Mutating a minibinder against a hemerythrin-like protein

The target is a hemerythrin-like metal-binding protein from Clostridium, or possibly one domain of it: MKLIWEKSLEIGYPDIDNQHKELLERINYFFESVNSGATKEEVIRILDFLEKYTNDHCKLEEEIQRKYNYGKYNQQCIQHQVFRNHLQDIRYIYESYGVTGAVINYMQQKILDFWNYHIQKLDKDFGRFLKEKCKVTI

The starting binder is a 72-residue minibinder: QRFEDLPPSDQVQVAMRAGSKEFFDYYERLQARSGDPGARAEAVRAAPEFFAWHREMRRRQVEAVKREAEAE

Backbone model:
């Protein structure tokens, strides 16, 4: 499985677009590693990245959304909290059972759901808002 | 206004509009539990708040993953 970066995913804010590109690259690396037998180190690496990403990403988006009074701020926070809760569950299961097919499949499902419902939908709406309200080339 | 500070009914409305997979799964489960696709309104009236339901769904998912991992 491989996620494809397309220009339509760009929201027009470089720091956020770079975060999304790094997320896609890290997810694809993890998905590829599953095909060759994911290691403990690769599982820890993606979990650590996702936990830091959701914290940093929410903080950055929150600052921008407050600055411009984005009306869907609460929707963004809900999806971030849902994903953070799933990461907490994954880490709990991983600490109990290690790298198993069940744990890996669960991780892949939750990561894909976040990409499909947050990045491809909600963050695209935020990008459209920025282009309409700010009329900026960033 | 922060999400956690909203009244419970408003929290449900914001969650409904988030368009998340978890939100759509919530309403599909309400319909399946009622046994009648047309009984959604009655099921929603008695349904727990989205996050209460989501906590229980996460608990069940975690338990299923644990059982599968133990079988390996």
């Amino acid at each position: 499985m491989k996620l494809i970066w397309e220009k339509s995913l760009e929201i027009g804010y470089p720091d956020i677009d770079n975060q999304h590109k790094e997320l896609l690259e890290r997810i694809n690396y993890f998905f590829e590693s599953v095909n060759s037998g994911a290691t403990k180190e690769e599982v820890i690496r993606i979990l650590d990245f996702l936990e830091k990403y959701t914290n940093d990403h929410c903080k950055l988006e929150e600052e921008i959304q407050r600055k411009y009074n984005y009306g869907k701020y609460n929707q963004q926070c809900i999806q971030h909290q849902v994903f953070r809760n799933h990461l907490q569950d994954i880490r709990y299961i991983y600490e109990s059972y290690g790298v198993t097919g069940a744990v890996i499949n669960y991780m892949q499902q939750k990561i894909l759901d976040f990409w499909n419902y947050h990045i491809q939908k909600l963050d695209k709406d935020f990008g459209r808002f920025l282009k309409e309200k700010c009329k900026v080339t960033i | 206004q922060r999400f956690e500070d909203l009244p419970p009914s408003d929290q449900v409305q914001v969650a409904m509009r988030a368009g998340s997979k978890e939100f759509f799964d919530y309403y599909e489960r309400l319909q399946a539990r009622s046994g009648d696709p047309g009984a959604r309104a009655e099921a929603v009236r008695a349904a727990p708040e989205f996050f209460a339901w989501h906590r229980e769904m996460r608990r069940r998912q975690v338990e299923a993953v644990k059982r599968e991992a133990e079988a390996e």

The site is a mostly helical face of the target. The binder's first helix lies near target Gln75 and Ile78, while its second runs from target Asn85 and Asp89 toward Ile93, Tyr97 and Tyr106. Nothing here is measured in a lab: every structure and outcome is computed. Each variant makes two mutations in the running best and is compared with it.

Do p.Ala15Val and p.Ala69Met strengthen the binder's hold on the target? No, predicted binding gets weaker. Binder Ala15 only grazes target Ile78, while Ala69, on the second helix, rests against target Tyr97 and Thr100. Both replacements add bulk, which may not fit, but the variant has no reliable pose to show it.

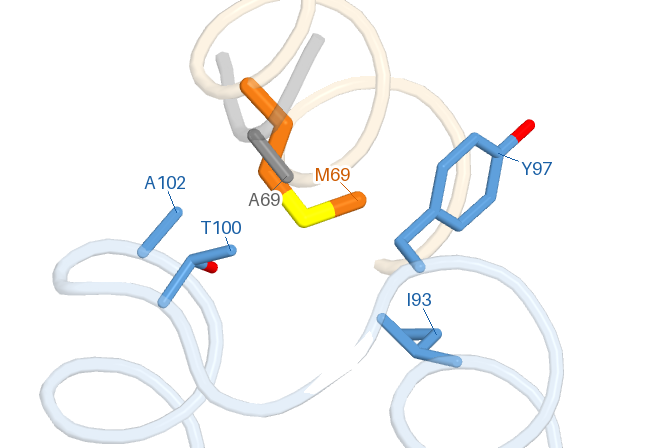
The p.Ala69Met mutation near target Ile93, Tyr97, Thr100 and Ala102, with the old side chain gray, the new one orange and target residues blue. Here and below, any dashes link polar atoms that lie close in one sampled model; a bond that most other predictions lack is treated as absent in the text.

Does the variant with p.Glu22Asp and p.Ala69Leu lose or gain affinity? It loses predicted affinity, and its placement is uncertain. Binder Glu22 hydrogen-bonds to target His86, and aspartate has a shorter reach. Position 69 again grows, suggesting limited room beside target Tyr97, though neither enlargement is tested alone.

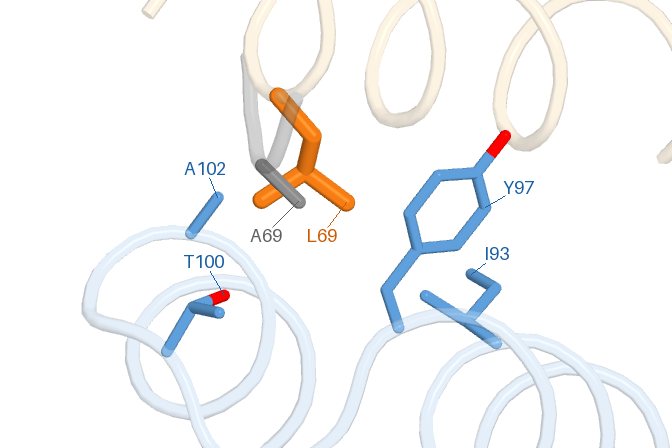
The p.Ala69Leu mutation near target Ile93, Tyr97, Thr100 and Ala102.

Are p.Val14Phe and p.Gln61Leu harmful or helpful to the complex? Harmful, in the prediction, with no dependable pose. Binder Val14 sits against target Asn74, Gln75 and Ile78, where a ring could be crowded. Binder Gln61 hydrogen-bonds to target Tyr106 and Lys110, which leucine's side chain cannot do.

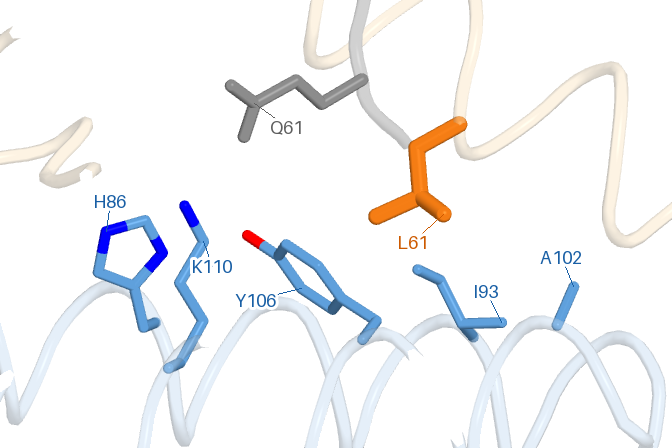
The p.Gln61Leu mutation near target His86, Ile93, Ala102, Tyr106 and Lys110.

Does binding rise after p.Glu70Val and p.Glu72Leu? No, it is predicted to fall. Binder Glu70 hydrogen-bonds to target Tyr97, and the terminal Glu72 touches target Thr100 and hydrogen-bonds to the backbone of Gly101 and Ala102. Hydrophobic replacements may undo this polar attachment, although the new arrangement is unresolved.

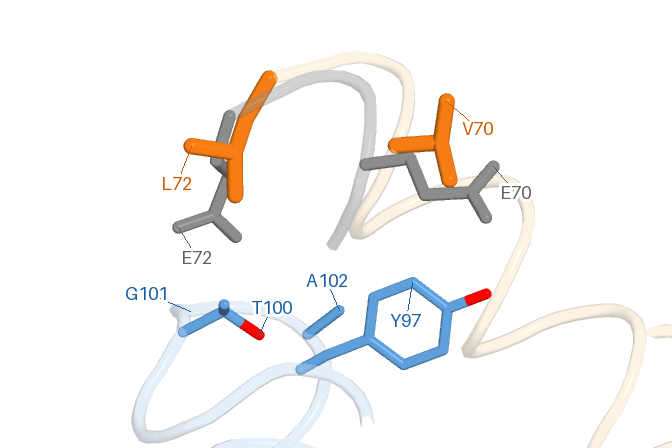
The p.Glu70Val and p.Glu72Leu mutations near target Tyr97, Thr100, Gly101 and Ala102.

Do p.Phe24His and p.Val62Pro disrupt association with the target? Yes, predicted association is badly disrupted, and no trustworthy pose emerges. Binder Phe24 just brushes target Tyr117, whereas Val62 nestles against target Asp89, Tyr92 and Ile93. Proline lacks the backbone NH that a helix relies on, making it the likelier culprit.

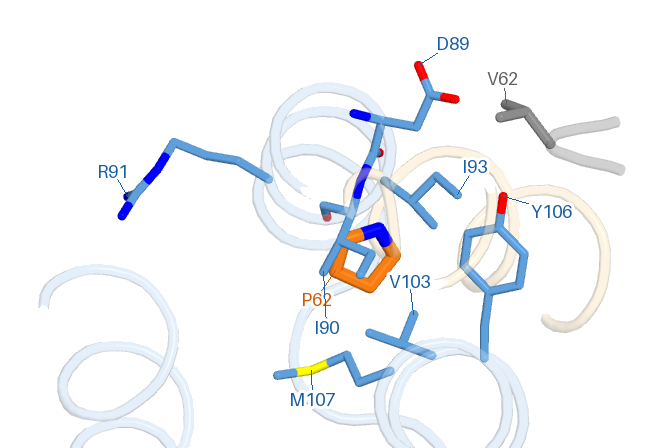
The p.Val62Pro mutation laid onto the earlier pose, with target residues including Asp89, Ile93 and Tyr106.

Do p.Lys66Tyr and p.Glu72Phe tighten the binder's grip? No, predicted binding gets much weaker. Binder Lys66 lies along target Tyr97, and Glu72 meets the backbone of target Gly101 and Ala102. Stiff aromatic rings may suit these spots less than flexible, charged chains, but without a credible pose that remains a guess.

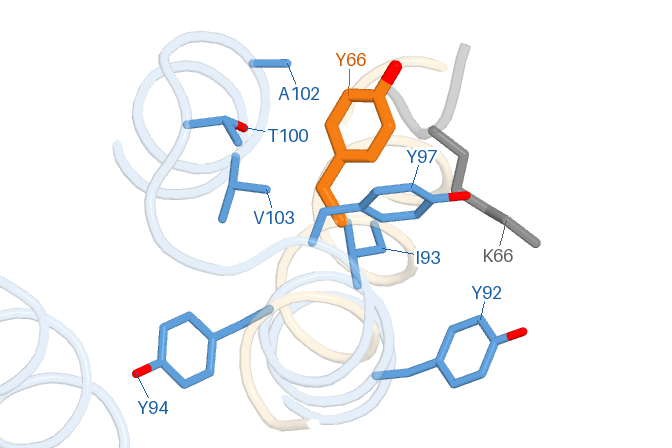
The p.Lys66Tyr mutation laid onto the earlier pose, with target residues including Tyr92, Ile93 and Tyr97.

With p.Glu22Lys and p.Glu68Tyr, is affinity lost or gained? Neither, by the prediction. Binder Lys22 gives up the hydrogen bond to target His86, while Tyr68 keeps the contact with target Ala102 and adds Gly101. The pose shifts: binder Phe3 and Val14 leave target Ile78, and binder Met16 reaches target Tyr106 and Gln109. These changes may offset one another, and the starting design remains the running best.

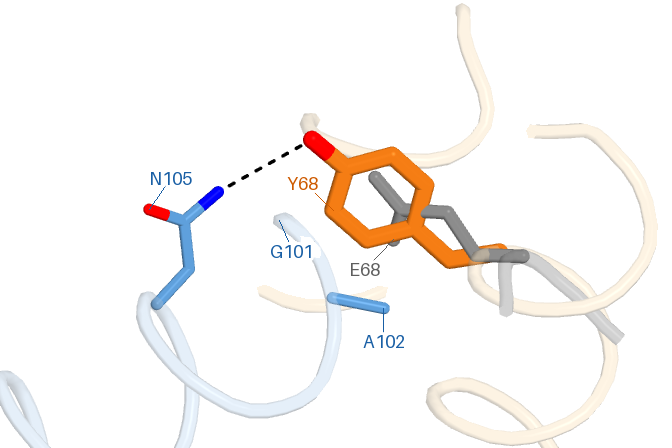
The p.Glu68Tyr mutation near target Gly101, Ala102 and Asn105.

Are p.Glu28Asp and p.Glu70Arg harmful or helpful? Helpful, as modelled, and both carry forward in the new running best. Binder Glu28, on the first helix, has no lasting target contact, but Asp28 forms a salt bridge with target Lys72 and a hydrogen bond to Gln75. Arg70 keeps the packing and hydrogen bond to target Tyr97 despite the reversed charge.

The pose also shifts. Binder Phe3 and Val14 leave target Ile78, while binder Phe23, Phe24 and Tyr27 settle on target Ile78, Gln79 and Gln75, respectively. This aromatic packing and the charge pair plausibly explain the gain, though neither mutation can take sole credit.

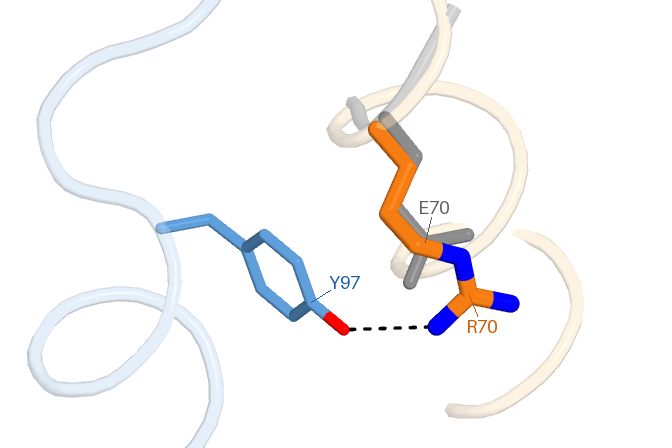
The p.Glu70Arg mutation beside target Tyr97.

Does binding rise after p.Asp28Trp and p.Val65Phe? No, it falls in the prediction, and the binder docks differently. Binder Trp28 abandons target Lys72 for the patch of Ile93, Tyr97, Ala102, Val103 and Tyr106, much of which Val65 covered. Phe65 ends up against target Ile78 and Gln81. That patch apparently accepts a large ring, but here in a less favorable arrangement.

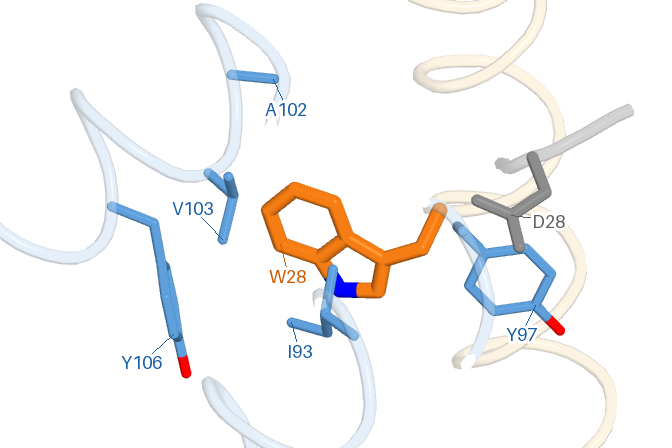
The p.Asp28Trp mutation, with the old binder laid onto the new pose, near target Ile93, Tyr97, Ala102, Val103 and Tyr106.

Do p.Arg70Glu and p.Glu72Met disrupt association? Yes, predicted association suffers and the pose becomes unreliable. Glutamate at binder position 70 hydrogen-bonds to target Tyr97 in the starting design, just as arginine does now. Suspicion therefore leans toward methionine, which has no carboxylate side chain to offer the backbone of target Gly101 and Ala102, though the reversal may also cost something.

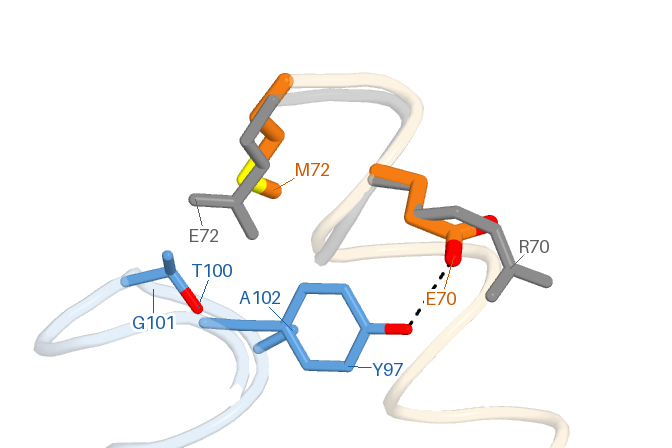
The p.Arg70Glu and p.Glu72Met mutations near target Tyr97, Thr100, Gly101 and Ala102.

Do p.Lys66Phe and p.Glu72Lys strengthen the hold? No, predicted binding is far weaker, with no settled pose. In the running best, binder Lys66 hydrogen-bonds to target Tyr92 and lies against Ile93 and Tyr97. Phenylalanine cannot supply that bond, and lysine at binder position 72 turns a hydrogen-bond acceptor into a donor beside the target backbone. Either could matter.

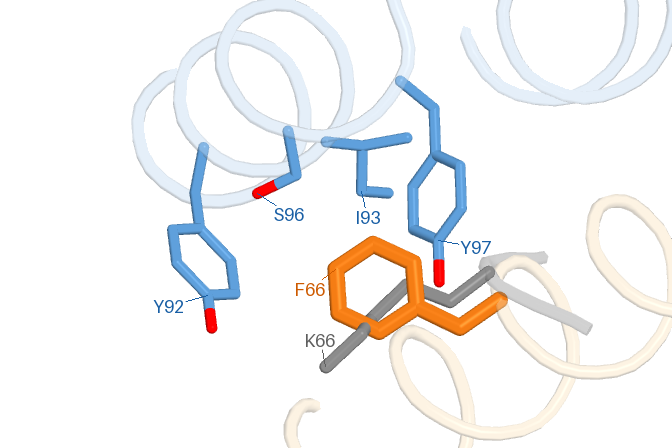
The p.Lys66Phe mutation near target Tyr92, Ile93, Ser96 and Tyr97.

Does the variant with p.Asp10Ser and p.Glu49Ala lose or gain affinity? It gains a great deal of predicted affinity and becomes the running best, so both mutations stay. Neither original residue, one on each helix, contacts the target consistently. Afterward, binder Ser10 only skims target Asn105, and Ala49 still has no steady partner.

Elsewhere, binder Gln13 gains packing against target Gln109 and Lys110 and a hydrogen bond to Lys110. Binder Lys21 leaves target Tyr117, and Gln61 loses its hydrogen bond to target Tyr106. Removing two negative charges may help the first helix settle, but contacts at the mutated positions do not explain the gain.

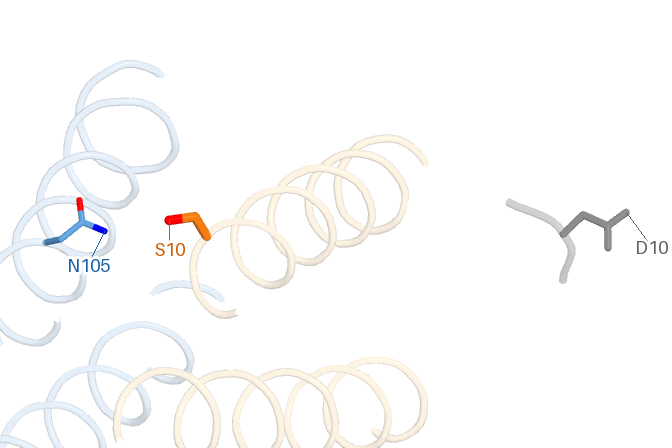
The p.Asp10Ser mutation near target Asn105, with the old binder laid onto the new pose.

Are p.Tyr27Phe and p.Gln31Asn harmful or helpful? Very harmful, according to the prediction. Without its hydroxyl, binder residue 27 still meets target Gln75 and Ile78 but loses Asn74. The shorter Asn31 trades a hydrogen bond to the backbone of target Gly71 for one to Gln75, and also touches Lys72. Binder Gln13 loses its contacts with target Gln109 and Lys110, so small trims here may unsettle the whole first helix.

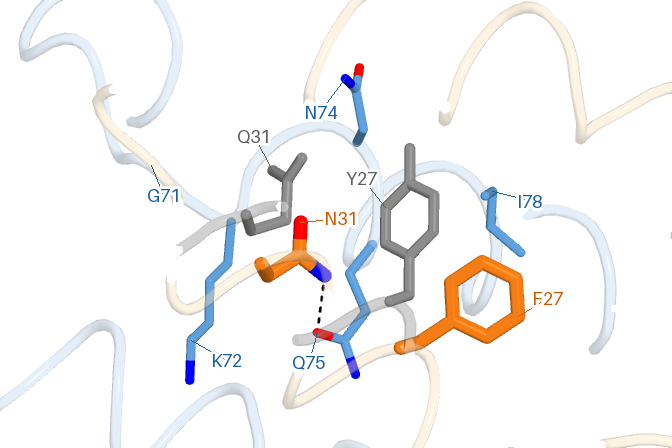
The p.Tyr27Phe and p.Gln31Asn mutations near target Gly71, Lys72, Asn74, Gln75 and Ile78.

Does binding rise after p.Met16Gln and p.Phe50Trp? No, it is predicted to fall sharply. Binder Met16 lightly touches target His86 and Lys110, while Gln16 makes no steady contact. On the second helix, binder Phe50 covers target Ile78 and Val82, but the larger Trp50 keeps only Val82, suggesting a poorer fit. Binder Gln13 again loses target Gln109 and Lys110, and binder Lys21 comes near the like-charged target Lys121.

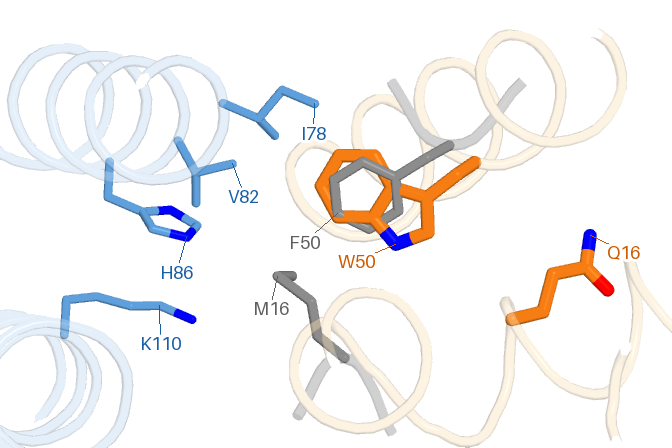
The p.Met16Gln and p.Phe50Trp mutations near target Ile78, Val82, His86 and Lys110.

Do p.Met16Asn and p.Tyr27His disrupt association? Yes, severely, in the prediction. Binder Asn16 loses methionine's faint contacts, and the smaller, more polar His27 only grazes target Asn74, Gln75 and Ile78, where tyrosine packs. Binder Gln13 loses hydrogen bonds to target Lys110 and Asp113. Tyrosine's full reach seems useful, though a polar residue at binder position 16 may share the blame.

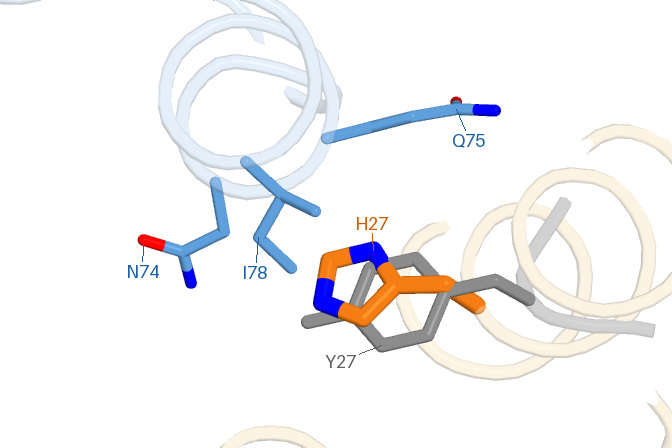
The p.Tyr27His mutation near target Asn74, Gln75 and Ile78.

Do p.Phe51Leu and p.Gln61Ile strengthen the hold? No, predicted binding weakens greatly, and the binder cannot be placed with confidence. Binder Phe51 spreads across target Ile78, Gln81 and Val82, where leucine would offer less surface. Isoleucine at binder position 61, like leucine earlier, cannot hydrogen-bond to target Lys110 through its side chain.

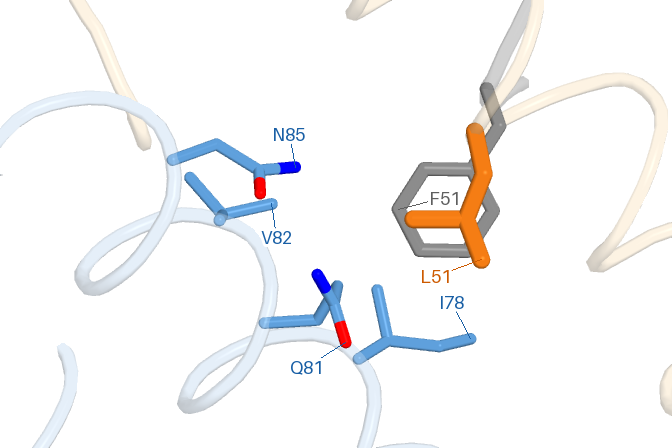
The p.Phe51Leu mutation near target Ile78, Gln81, Val82 and Asn85.

With p.Asp28Glu and p.Gln61His, is affinity lost or gained? Neither: predicted affinity stays about level, and the running best is unchanged. Binder Glu28 keeps the salt bridge to target Lys72, and His61 preserves both the packing on target Tyr106 and the hydrogen bond to Lys110. Binder Gln13 and His54 lose some packing at no evident cost. In this pose, the right chemistry at positions 28 and 61 seems to matter more than the exact residue.

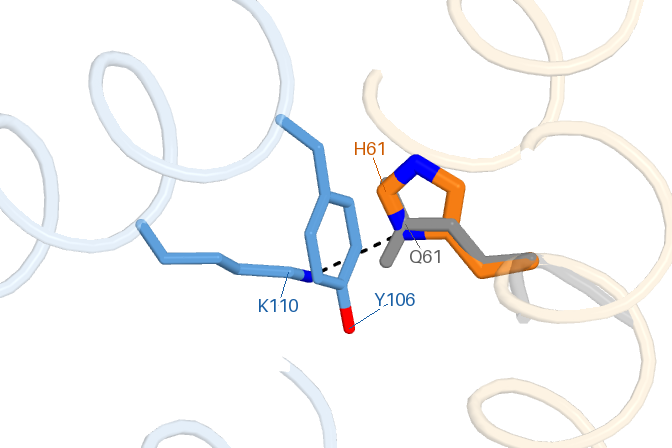
The p.Gln61His mutation beside target Tyr106 and Lys110.

The best design overall carries p.Asp10Ser, p.Glu28Asp, p.Glu49Ala and p.Glu70Arg. It is predicted to bind far better than the start, with a confidently modelled interface: QRFEDLPPSSQVQVAMRAGSKEFFDYYDRLQARSGDPGARAEAVRAAPAFFAWHREMRRRQVEAVKREARAE

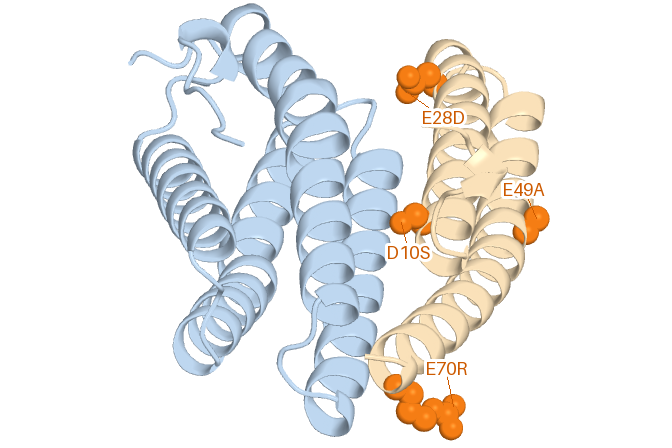
The final complex, with the target pale blue, the binder pale orange and side chains that differ from the start as orange spheres.

So what does this target want? The predictions favor aromatic cover over target Gln75, Ile78 and Val82, supplied by binder Phe23, Phe24, Tyr27, Phe50 and Phe51. They also favor compact hydrophobic residues, binder Val62, Val65 and Ala69, along the patch around target Ile93, Tyr97 and Tyr106.

Around that packing, the favored design provides polar partners. An acid at binder position 28 meets target Lys72, and glutamine or histidine at 61 meets target Lys110. Binder Arg58 and Arg17 pair with target Asp89 and Asp113, and binder Gln13 bonds to target Lys110 and Asp113. Binder Lys66 and Arg70 lie on target Tyr97, while binder Gln31 and Glu72 hold the target backbone at opposite ends of the site. Small, uncharged residues at binder positions 10 and 49 are favored together, despite making almost no contact.

The predictions discourage proline in the second helix, extra bulk at 65 or 69, rings at 66, aliphatic residues at 61, polar replacements for Met16, and replacing Tyr27, Phe50, Phe51 or Glu72 in the binder. Because every mutation comes with a companion, each of these preferences is an inference from pairs.